# Minibinder substitutions against a VOC domain-containing protein

Target, a VOC domain-containing protein: MTDSQPGDLRRTQTEIPADVADIPADPDMPPVRPGMFLLELVPVPVEDIDRAKAFYAALGFHPDVDVRPADGVRIVQFTPPGSACSIVLSEGVPSLDMPVGTLRGLHLVVSDIEQARATFIERGADVGPVEDLGGVFYAAFADPDGNTWTLQHMPWRT

Starting binder, 64 residues: MELSDEEKREIAERIFRRIIERYLERNGLTEDEITDDDYFMFAVALVRVLRRLFGGDYSRFLVL

Backbone model:
């Protein structure tokens, strides 16, 4: 590992162009307070980015970017609605090279498990049966590459 | 006034280019020294800036 790591997620926030600095900052990004460290990005290993992009877009993940900054490099990011955590699909990024389809048990908290399940099925996911585990409800699905997700409904949060 | 999708794309392209230019200047590098992992970090930085500028009104894919 070299001393100054290009794969380090250190930010370029201080490098905002001056002409865009006149645009008001978005107040919807909550501040990070002392003691916090927030998980905000999860790489999801997929074989076919276009197929995976279509799947996540159809489910209603907010599309952020789709960039090809260099030959053989592609980066696609989505944010689940209401989440501060995003997912990234990538090609040609060595530090993100994971076996395709190997993520398990990614959680999406929803306000109503039956409604969410029906909606996701309508949008193309094969969502399994609702399980009741002590009054918390779960239903699982996978993306086209085999990465697994769990819809989770905690009734006291709605 | 809501910006059009084309206007948002033009702004995103300028920001992406400026992120790269500032990185090269600060590190004394040339464009051919940019690694594929560097491009990932530039893309993440771009999204952070776009979120700051557009907030939740960021509902269409920006393809660059």
């Amino acid at each position: 590992m070299t001393d100054s790591q290009p794969g380090d997620l250190r930010r370029t926030q201080t490098e905002i162009p001056a002409d865009v600095a006149d645009i008001p900052a978005d107040p919807d990004m909550p501040p990070v307070r002392p003691g916090m460290f927030l998980l905000e990005l999860v790489p999801v290993p997929v074989e076919d980015i276009d197929r995976a992009k279509a799947f996540y877009a159809a489910l209603g993940f907010h599309p952020d970017v789709d960039v090809r900054p260099a030959d053989g490099v592609r980066i696609v990011q989505f944010t689940p609605p209401g989440s501060a955590c995003s997912i990234v699909l990538s090609e040609g990024v060595p530090s993100l090279d994971m076996p395709v389809g190997t993520l398990r048990g990614l959680h999406l908290v929803v306000s109503d498990i039956e409604q969410a399940r029906a909606t996701f099925i309508e949008r193309g996911a094969d969502v399994g049966p609702v399980e009741d585990l002590g009054g918390v409800f779960y239903a699982a699905f996978a993306d086209p590459d085999g990465n697994t997700w769990t819809l989770q409904h905690m009734p006291w949060r709605t | 006034m809501e910006l059009s999708d084309e206007e948002k794309r033009e702004i995103a392209e300028r920001i992406f280019r400026r992120i790269i230019e500032r990185y090269l200047e600060r590190n004394g590098l040339t464009e051919d020294e940019i690694t594929d992992d560097d491009y990932f970090m530039f893309a993440v930085a771009l999204v952070r800036v776009l979120r700051r500028l557009f907030g939740g009104d960021y509902s269409r894919f920006l393809v660059l």

The site spans several target strands and their neighbouring loops and helices. The binder's second helix lies across it, while its C-terminal strand pairs with the target backbone at Asp66. Every structure and outcome here is computed, and no binding has been measured.

Each mutant is compared with the parent sequence, the best design up to that point. Substitutions are always in the binder, and target residues are identified as such.

## 1. Asp36Gly, Asp57Asn, Ser59Gly

Asp36, in the second helix, rests against target Val73. In the following loop, Asp57 has no stable contact and Ser59 grazes target Pro63. This mutant is a keeper, predicted to bind better, and becomes the parent sequence.

Gly36 only brushes the target, but binder Tyr39 now reaches target Val73 and binder Phe16 reaches target Val67. Removing a charged side chain may let these aromatics settle closer, although the three substitutions cannot be separated.

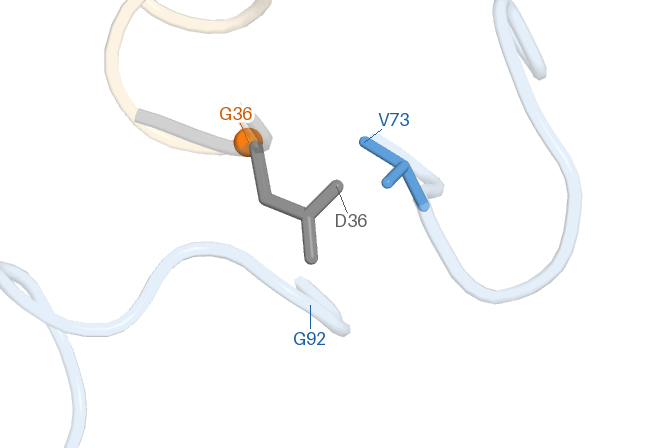
Asp36Gly near target Val73 and Gly92, with the old binder laid onto the new pose (old side chain gray, new orange, target blue). In every panel, a dashed line is a polar contact in that particular model; the text follows the consensus of the predictions, so the two can differ.

## 2. Asp37Gln, Tyr58Lys, Arg60Trp

Asp37 hydrogen-bonds to both the side chain and backbone of target Ser95. Tyr58 lies against target Asp64, and Arg60 skims target Pro63. Modelling places the mutant below the parent sequence.

Gln37 keeps only the side-chain bond, Lys58 finds no lasting partner, and Trp60 makes glancing contacts. The lost interactions at 37 and 58 are both plausible causes.

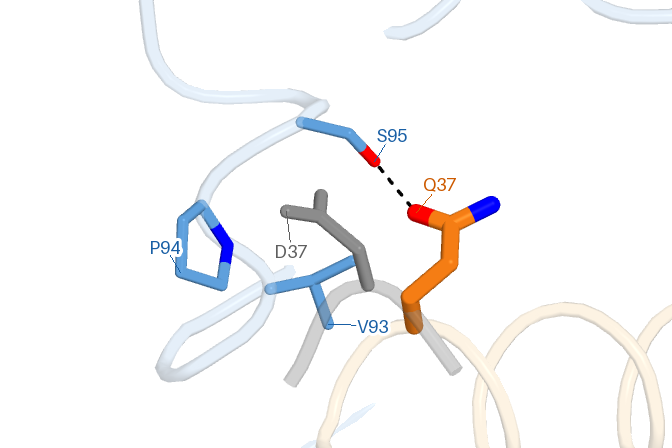
Asp37Gln beside target Val93, Pro94 and Ser95.

## 3. Glu7Gln, Arg14Glu

Consider Glu7 and Arg14, first-helix residues with no stable target contact in the parent sequence. Replacing them leaves predicted binding about the same, and neither substitution is kept.

The pose shifts, but neither new residue engages the target, which probably explains why even a charge reversal is tolerated.

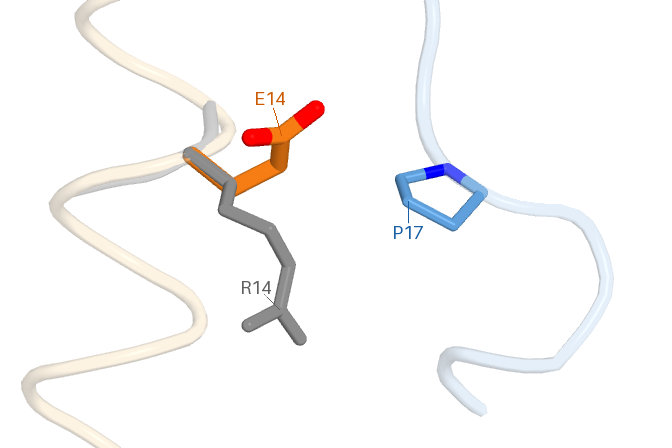
Arg14Glu near target Pro17, with the old binder laid onto the new pose.

## 4. Leu3Tyr, Arg48Lys

Leu3, near the N-terminus, has no regular partner, while Arg48 in the second helix forms a salt bridge with target Glu40. This mutant is expected to bind better and becomes the parent sequence.

Tyr3 reaches target Ile23, and Lys48 preserves the bridge. Binder Arg51 gains a hydrogen bond to the backbone of target Ser83, and binder Leu62 gains a backbone bond to target Asp64. These additions may account for the gain, but neither substitution is tested alone.

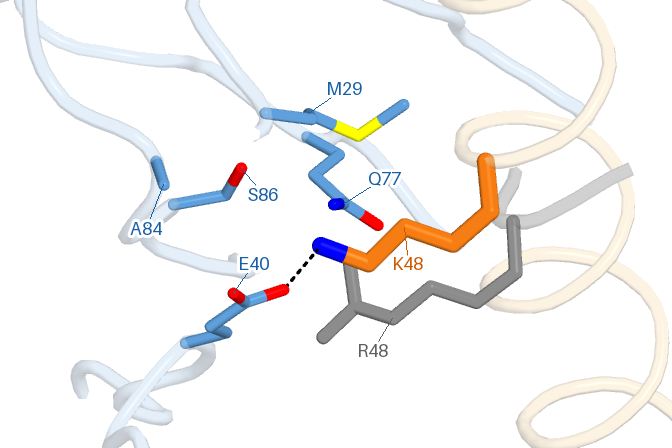
Arg48Lys among target Met29, Glu40, Gln77, Ala84 and Ser86.

## 5. Ser4Thr, Val47Leu

Ser4 makes no stable contact. Val47, in the second helix, sits on the target strand residues Asp64, Val65 and Gln77. The prediction puts this mutant below the parent sequence.

Thr4 remains unengaged and Leu47 loses target Val65. The binder shifts, and its Arg51 loses both packing on target Met29 and a salt bridge to target Asp26. Leucine may be too long for this closely fitted position.

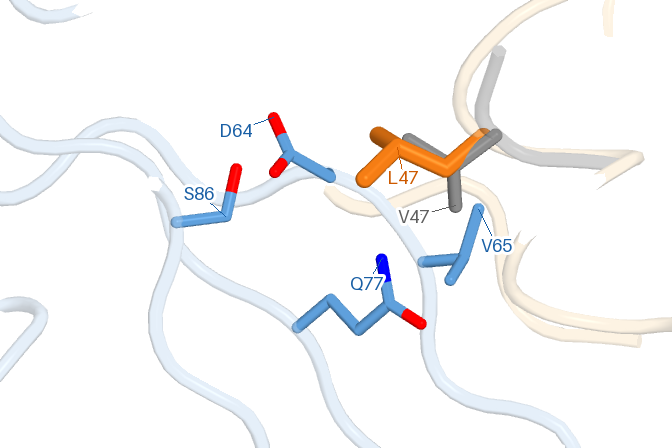
Val47Leu against target Asp64, Val65, Gln77 and Ser86.

## 6. Arg22Ala, Val47Leu, Tyr58Ala

Here Val47 changes alongside Arg22, which has no lasting partner, and Tyr58, which lies against target Asp64 and hydrogen-bonds to its side chain and backbone. Predicted binding suffers badly.

Leu47 again loses target Val65 as the pose moves. Ala58 makes only a backbone hydrogen bond to target His62. The larger decline suggests that losing the tyrosine adds to the cost of leucine, though Ala22 could contribute.

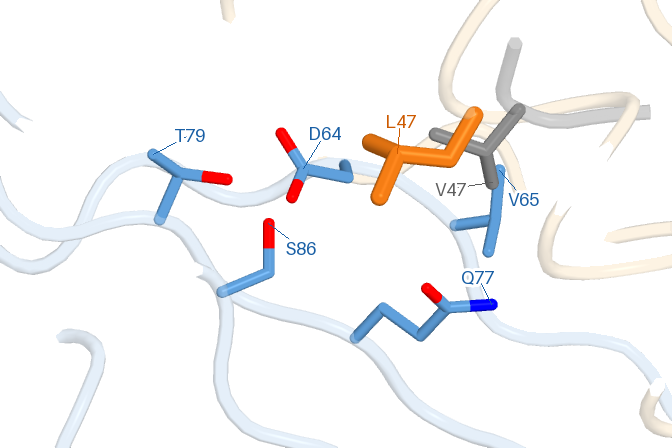
Val47Leu with target Asp64, Val65, Gln77, Thr79 and Ser86.

## 7. Val47Leu, Phe61Tyr

Val47 is now paired with the loop residue Phe61, which nestles among target Lys53, Pro63, Val65, Val76 and Phe78. The mutant is dropped, with weaker predicted binding.

Leu47 retains all three neighbours this time, but Tyr61 merely grazes target Pro63 and Asp64 in a shifted pose. Its hydroxyl probably suits the largely nonpolar pocket poorly, although Leu47 may share the blame.

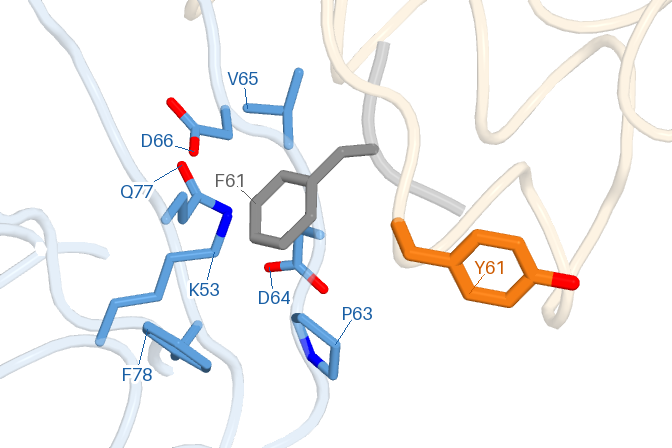
Phe61Tyr near target Lys53, Pro63, Val65 and Phe78.

## 8. Arg14Tyr, Phe61Tyr, Leu64Val

Arg14 touches target Pro17 in the current parent sequence, and Phe61 fills its pocket. The terminal Leu64 lies on target Val67 and pairs with the backbone of target Asp66. Modelling ranks the mutant below the parent sequence.

The binder moves, and Tyr14 meets the target's N-terminal stretch. Tyr61 has no stable contact, and Val64 loses its backbone bond. A second displaced tyrosine strengthens the inference that the pocket disfavors a hydroxyl.

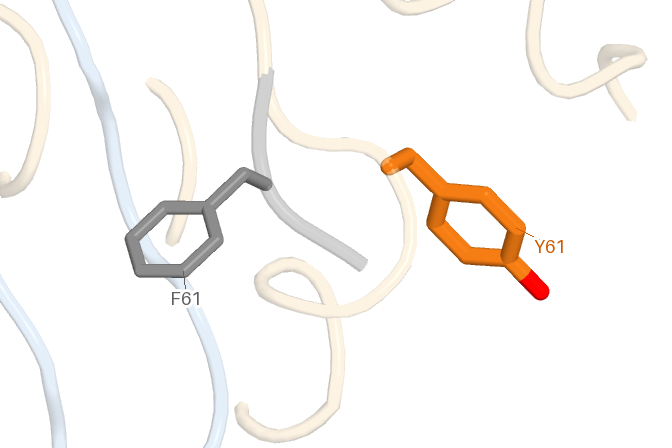
Phe61Tyr, with the old binder laid onto the new pose and no target residue close enough to draw.

## 9. Glu7Gln, Gly56Lys

Take Glu7, which has no target partner, and the loop residue Gly56, whose backbone hydrogen-bonds to target His62. The substitutions make little difference to predicted binding, so the parent sequence stays.

Neither new residue holds a contact. The bond to target His62 disappears, as does the one from binder Arg51 to target Ser83, suggesting that both are dispensable.

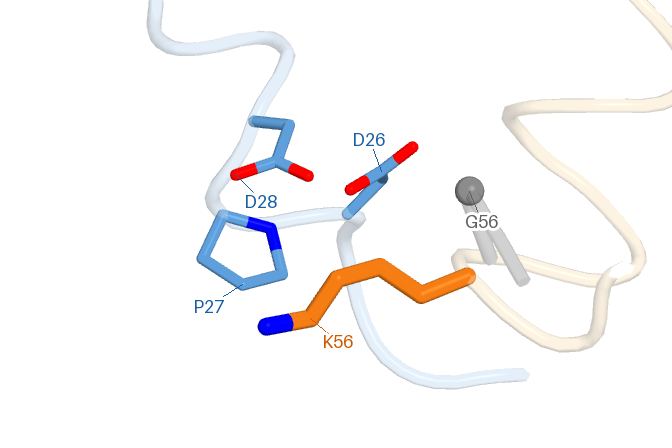
Gly56Lys with target Asp26, Pro27 and Asp28.

## 10. Phe40Tyr, Leu64Arg

Phe40, in the second helix, occupies a hydrophobic patch formed by target Leu41, Val88, Val93 and Leu96. Leu64 holds the end of the strand pairing. This mutant is predicted to bind worse and is set aside.

Tyr40 keeps all four neighbours, but Arg64 loses both packing and backbone pairing. The pose shifts, and binder Phe61 loses part of its pocket. The contacts point toward Arg64, though burying the hydroxyl of Tyr40 may also be costly.

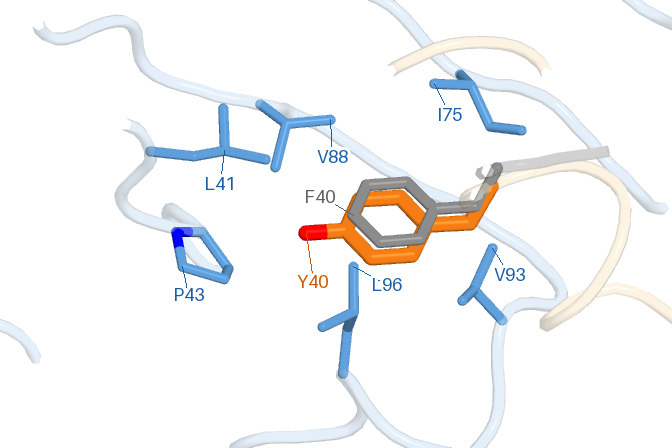
Phe40Tyr among target Leu41, Pro43, Ile75, Val88, Val93 and Leu96.

## 11. Arg18Phe, Phe61Trp

Arg18, in the first helix, skims target Thr14, Glu15 and Ala18, while Phe61 sits in its pocket. The computed ranking falls below that of the parent sequence.

Phe18 settles on target Ile16 and Pro17. Trp61 keeps every pocket contact and adds target Asp66, yet the binder shifts and its Leu62 loses the backbone bond to target Asp64. The larger ring may strain the adjacent strand pairing, but its effect is not isolated.

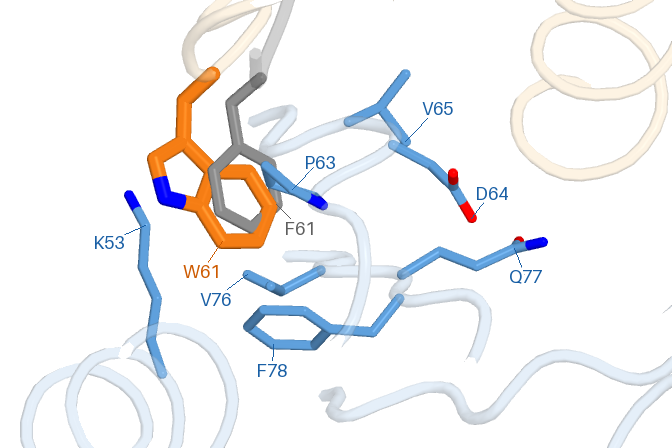
Phe61Trp among target Lys53, Pro63, Val65, Val76 and Phe78.

## 12. Phe16Ile, Leu50Ala

Next are Phe16, which reaches from the first helix to target Val67 and Pro69, and Leu50, which grazes target Val65 from the second. Replacing them sharply weakens predicted binding.

Neither smaller residue holds a contact, the pose moves, and binder Leu64 loses its backbone bond to target Asp66. Isoleucine probably lacks the ring's reach, and Ala50 may loosen the binder's own core.

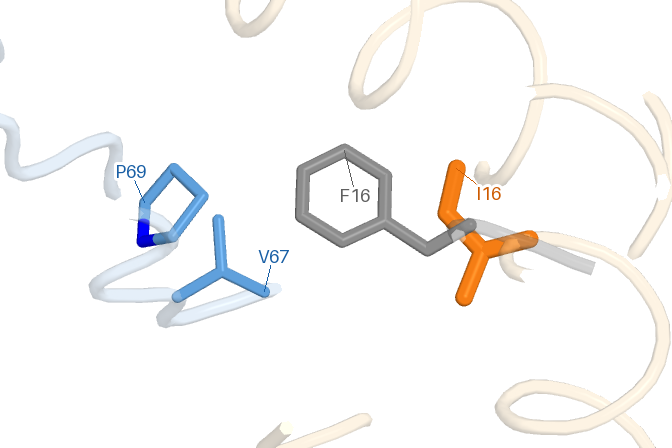
Phe16Ile beside target Val67 and Pro69.

## 13. Tyr39Lys, Phe40Gln

Tyr39 covers target Pro69, Ala70 and Val73, and its neighbour Phe40 fills the hydrophobic patch. The mutant is dropped, as it is expected to bind far worse.

The model cannot place this binder reliably, so new contacts cannot be assigned. Exchanging two aromatics for flexible polar chains probably removes a major hydrophobic anchor.

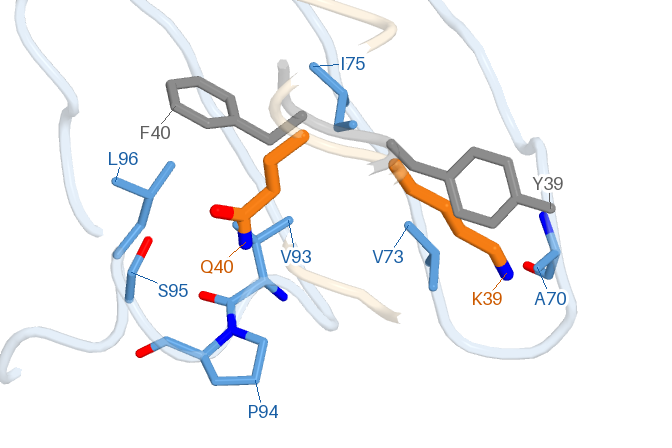
Tyr39Lys and Phe40Gln laid onto the earlier pose, near target Ala70, Val73, Ile75, Val93 and Leu96.

## 14. Gly36Ile, Arg52Phe

In the second helix, Gly36 brushes target Val73, Gly92 and Val93, and Arg52 skims the target loop from Ile23 to Asp26. Modelling puts the mutant below the parent sequence.

Ile36 packs against target Val73, Val93 and Pro94, and Phe52 against target Ala25. However, the binder shifts, its Phe16 and Tyr39 each lose a partner, and its Arg51 loses the bridge to target Asp26. Added bulk at either position may push established contacts apart.

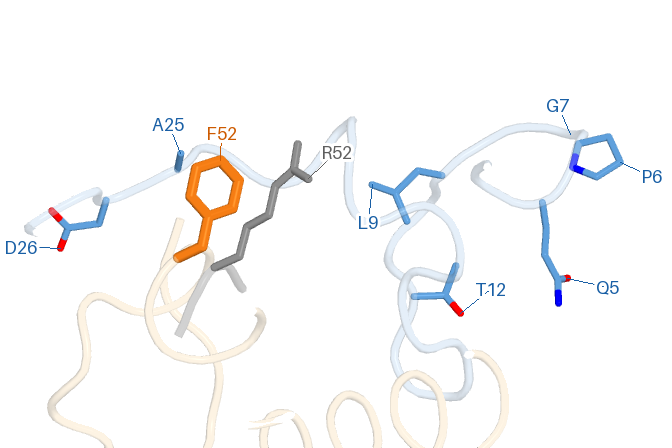
Arg52Phe with target Pro6, Leu9, Thr12, Ala25 and Asp26.

## 15. Ile19Val, Leu46Phe, Tyr58Glu

Consider Ile19, with no stable contact, Leu46, which grazes target Val65, and Tyr58, hydrogen-bonded to target Asp64. Together the substitutions greatly reduce predicted binding.

Val19 brushes target Val20 and Phe46 packs against target Val65, but Glu58 disengages and binder Arg51 loses its salt bridge. Losing the tyrosine's interactions is a likely cause, perhaps worsened by repulsion from target Asp64. The helix substitutions could also disturb the fold.

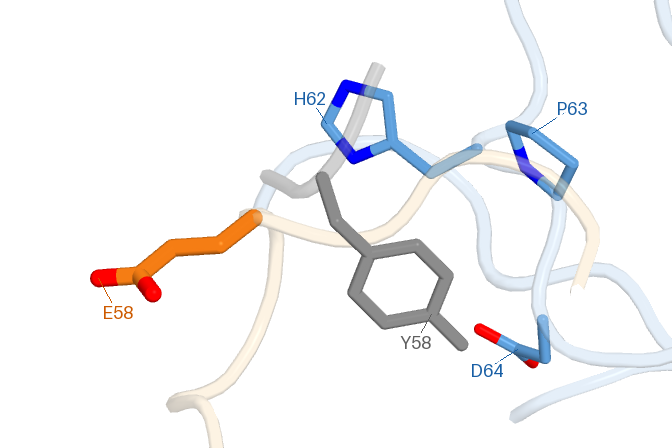
Tyr58Glu near target His62, Pro63 and Asp64.

## 16. Arg22Val, Leu50Phe

Arg22 has no regular partner, and Leu50 lightly touches target Val65. The prediction shows no clear gain or loss, and the parent sequence is retained.

Val22 grazes target Glu15, while Phe50 has no stable contact. Neither position appears to contribute much directly, and a large hydrophobic residue at 50 may preserve the binder's core.

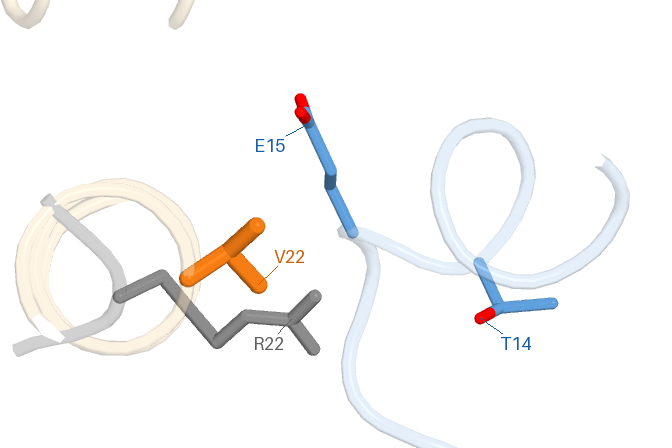
Arg22Val near target Thr14 and Glu15.

## 17. Ala43Val, Leu62Ile

Ala43, in the second helix, touches target Ile75. Leu62 pairs through its backbone with target Asp64 and Asp66. Modelling places this mutant above the parent sequence, and both substitutions are kept.

Val43 adds target Val67 to its contacts, and Ile62 preserves both backbone bonds. Valine may fill a small hydrophobic gap, while β-branched isoleucine generally favors a strand. Either could supply the gain.

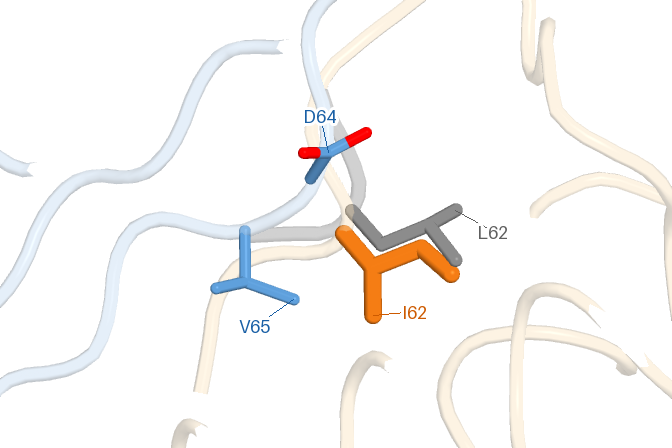
Leu62Ile beside target Asp64 and Val65.

## The resulting design

Mutant 17 is the best overall, with a confidently modelled interface and far better predicted binding than the start. It carries Leu3Tyr, Asp36Gly, Ala43Val, Arg48Lys, Asp57Asn, Ser59Gly and Leu62Ile.

Final binder: MEYSDEEKREIAERIFRRIIERYLERNGLTEDEITGDDYFMFVVALVKVLRRLFGGNYGRFIVL

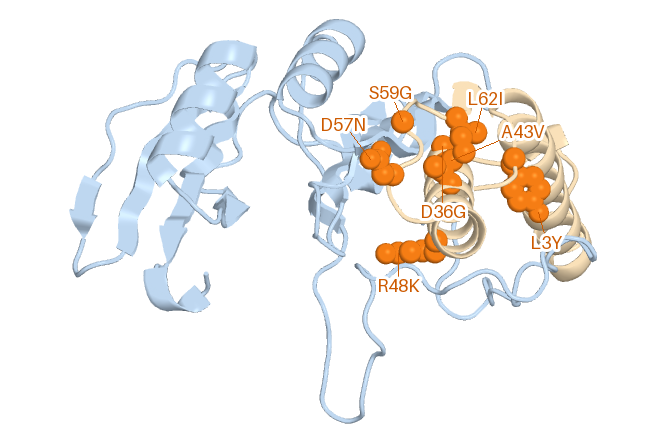
The final complex, with the target pale blue, the binder pale orange and side chains that differ from the start as orange spheres.

## What the target wants

The predictions favor aromatic anchors on the binder: Phe40 on the target's Leu41, Val88, Val93 and Leu96 patch, Phe61 in the pocket by target Val76 and Phe78, and Phe16 and Tyr39 around target Pro69. They favor compact valines at binder positions 43 and 47, little bulk at 36, and hydrophobic strand residues at 62 and 64 that maintain backbone pairing around target Asp66.

The favored polar contacts are binder Asp37 with target Ser95, binder Tyr58 with target Asp64, and binder Lys48 and Arg51 with target Glu40 and Asp26, respectively. Binder positions 7, 22 and 56 appear tolerant.

The predictions disfavor leucine at 47, tyrosine or tryptophan at 61, replacing Tyr58, polar chains at 39 and 40, and extra bulk that gains local contacts while displacing the binder. Because every mutant combines substitutions, these preferences remain inferences.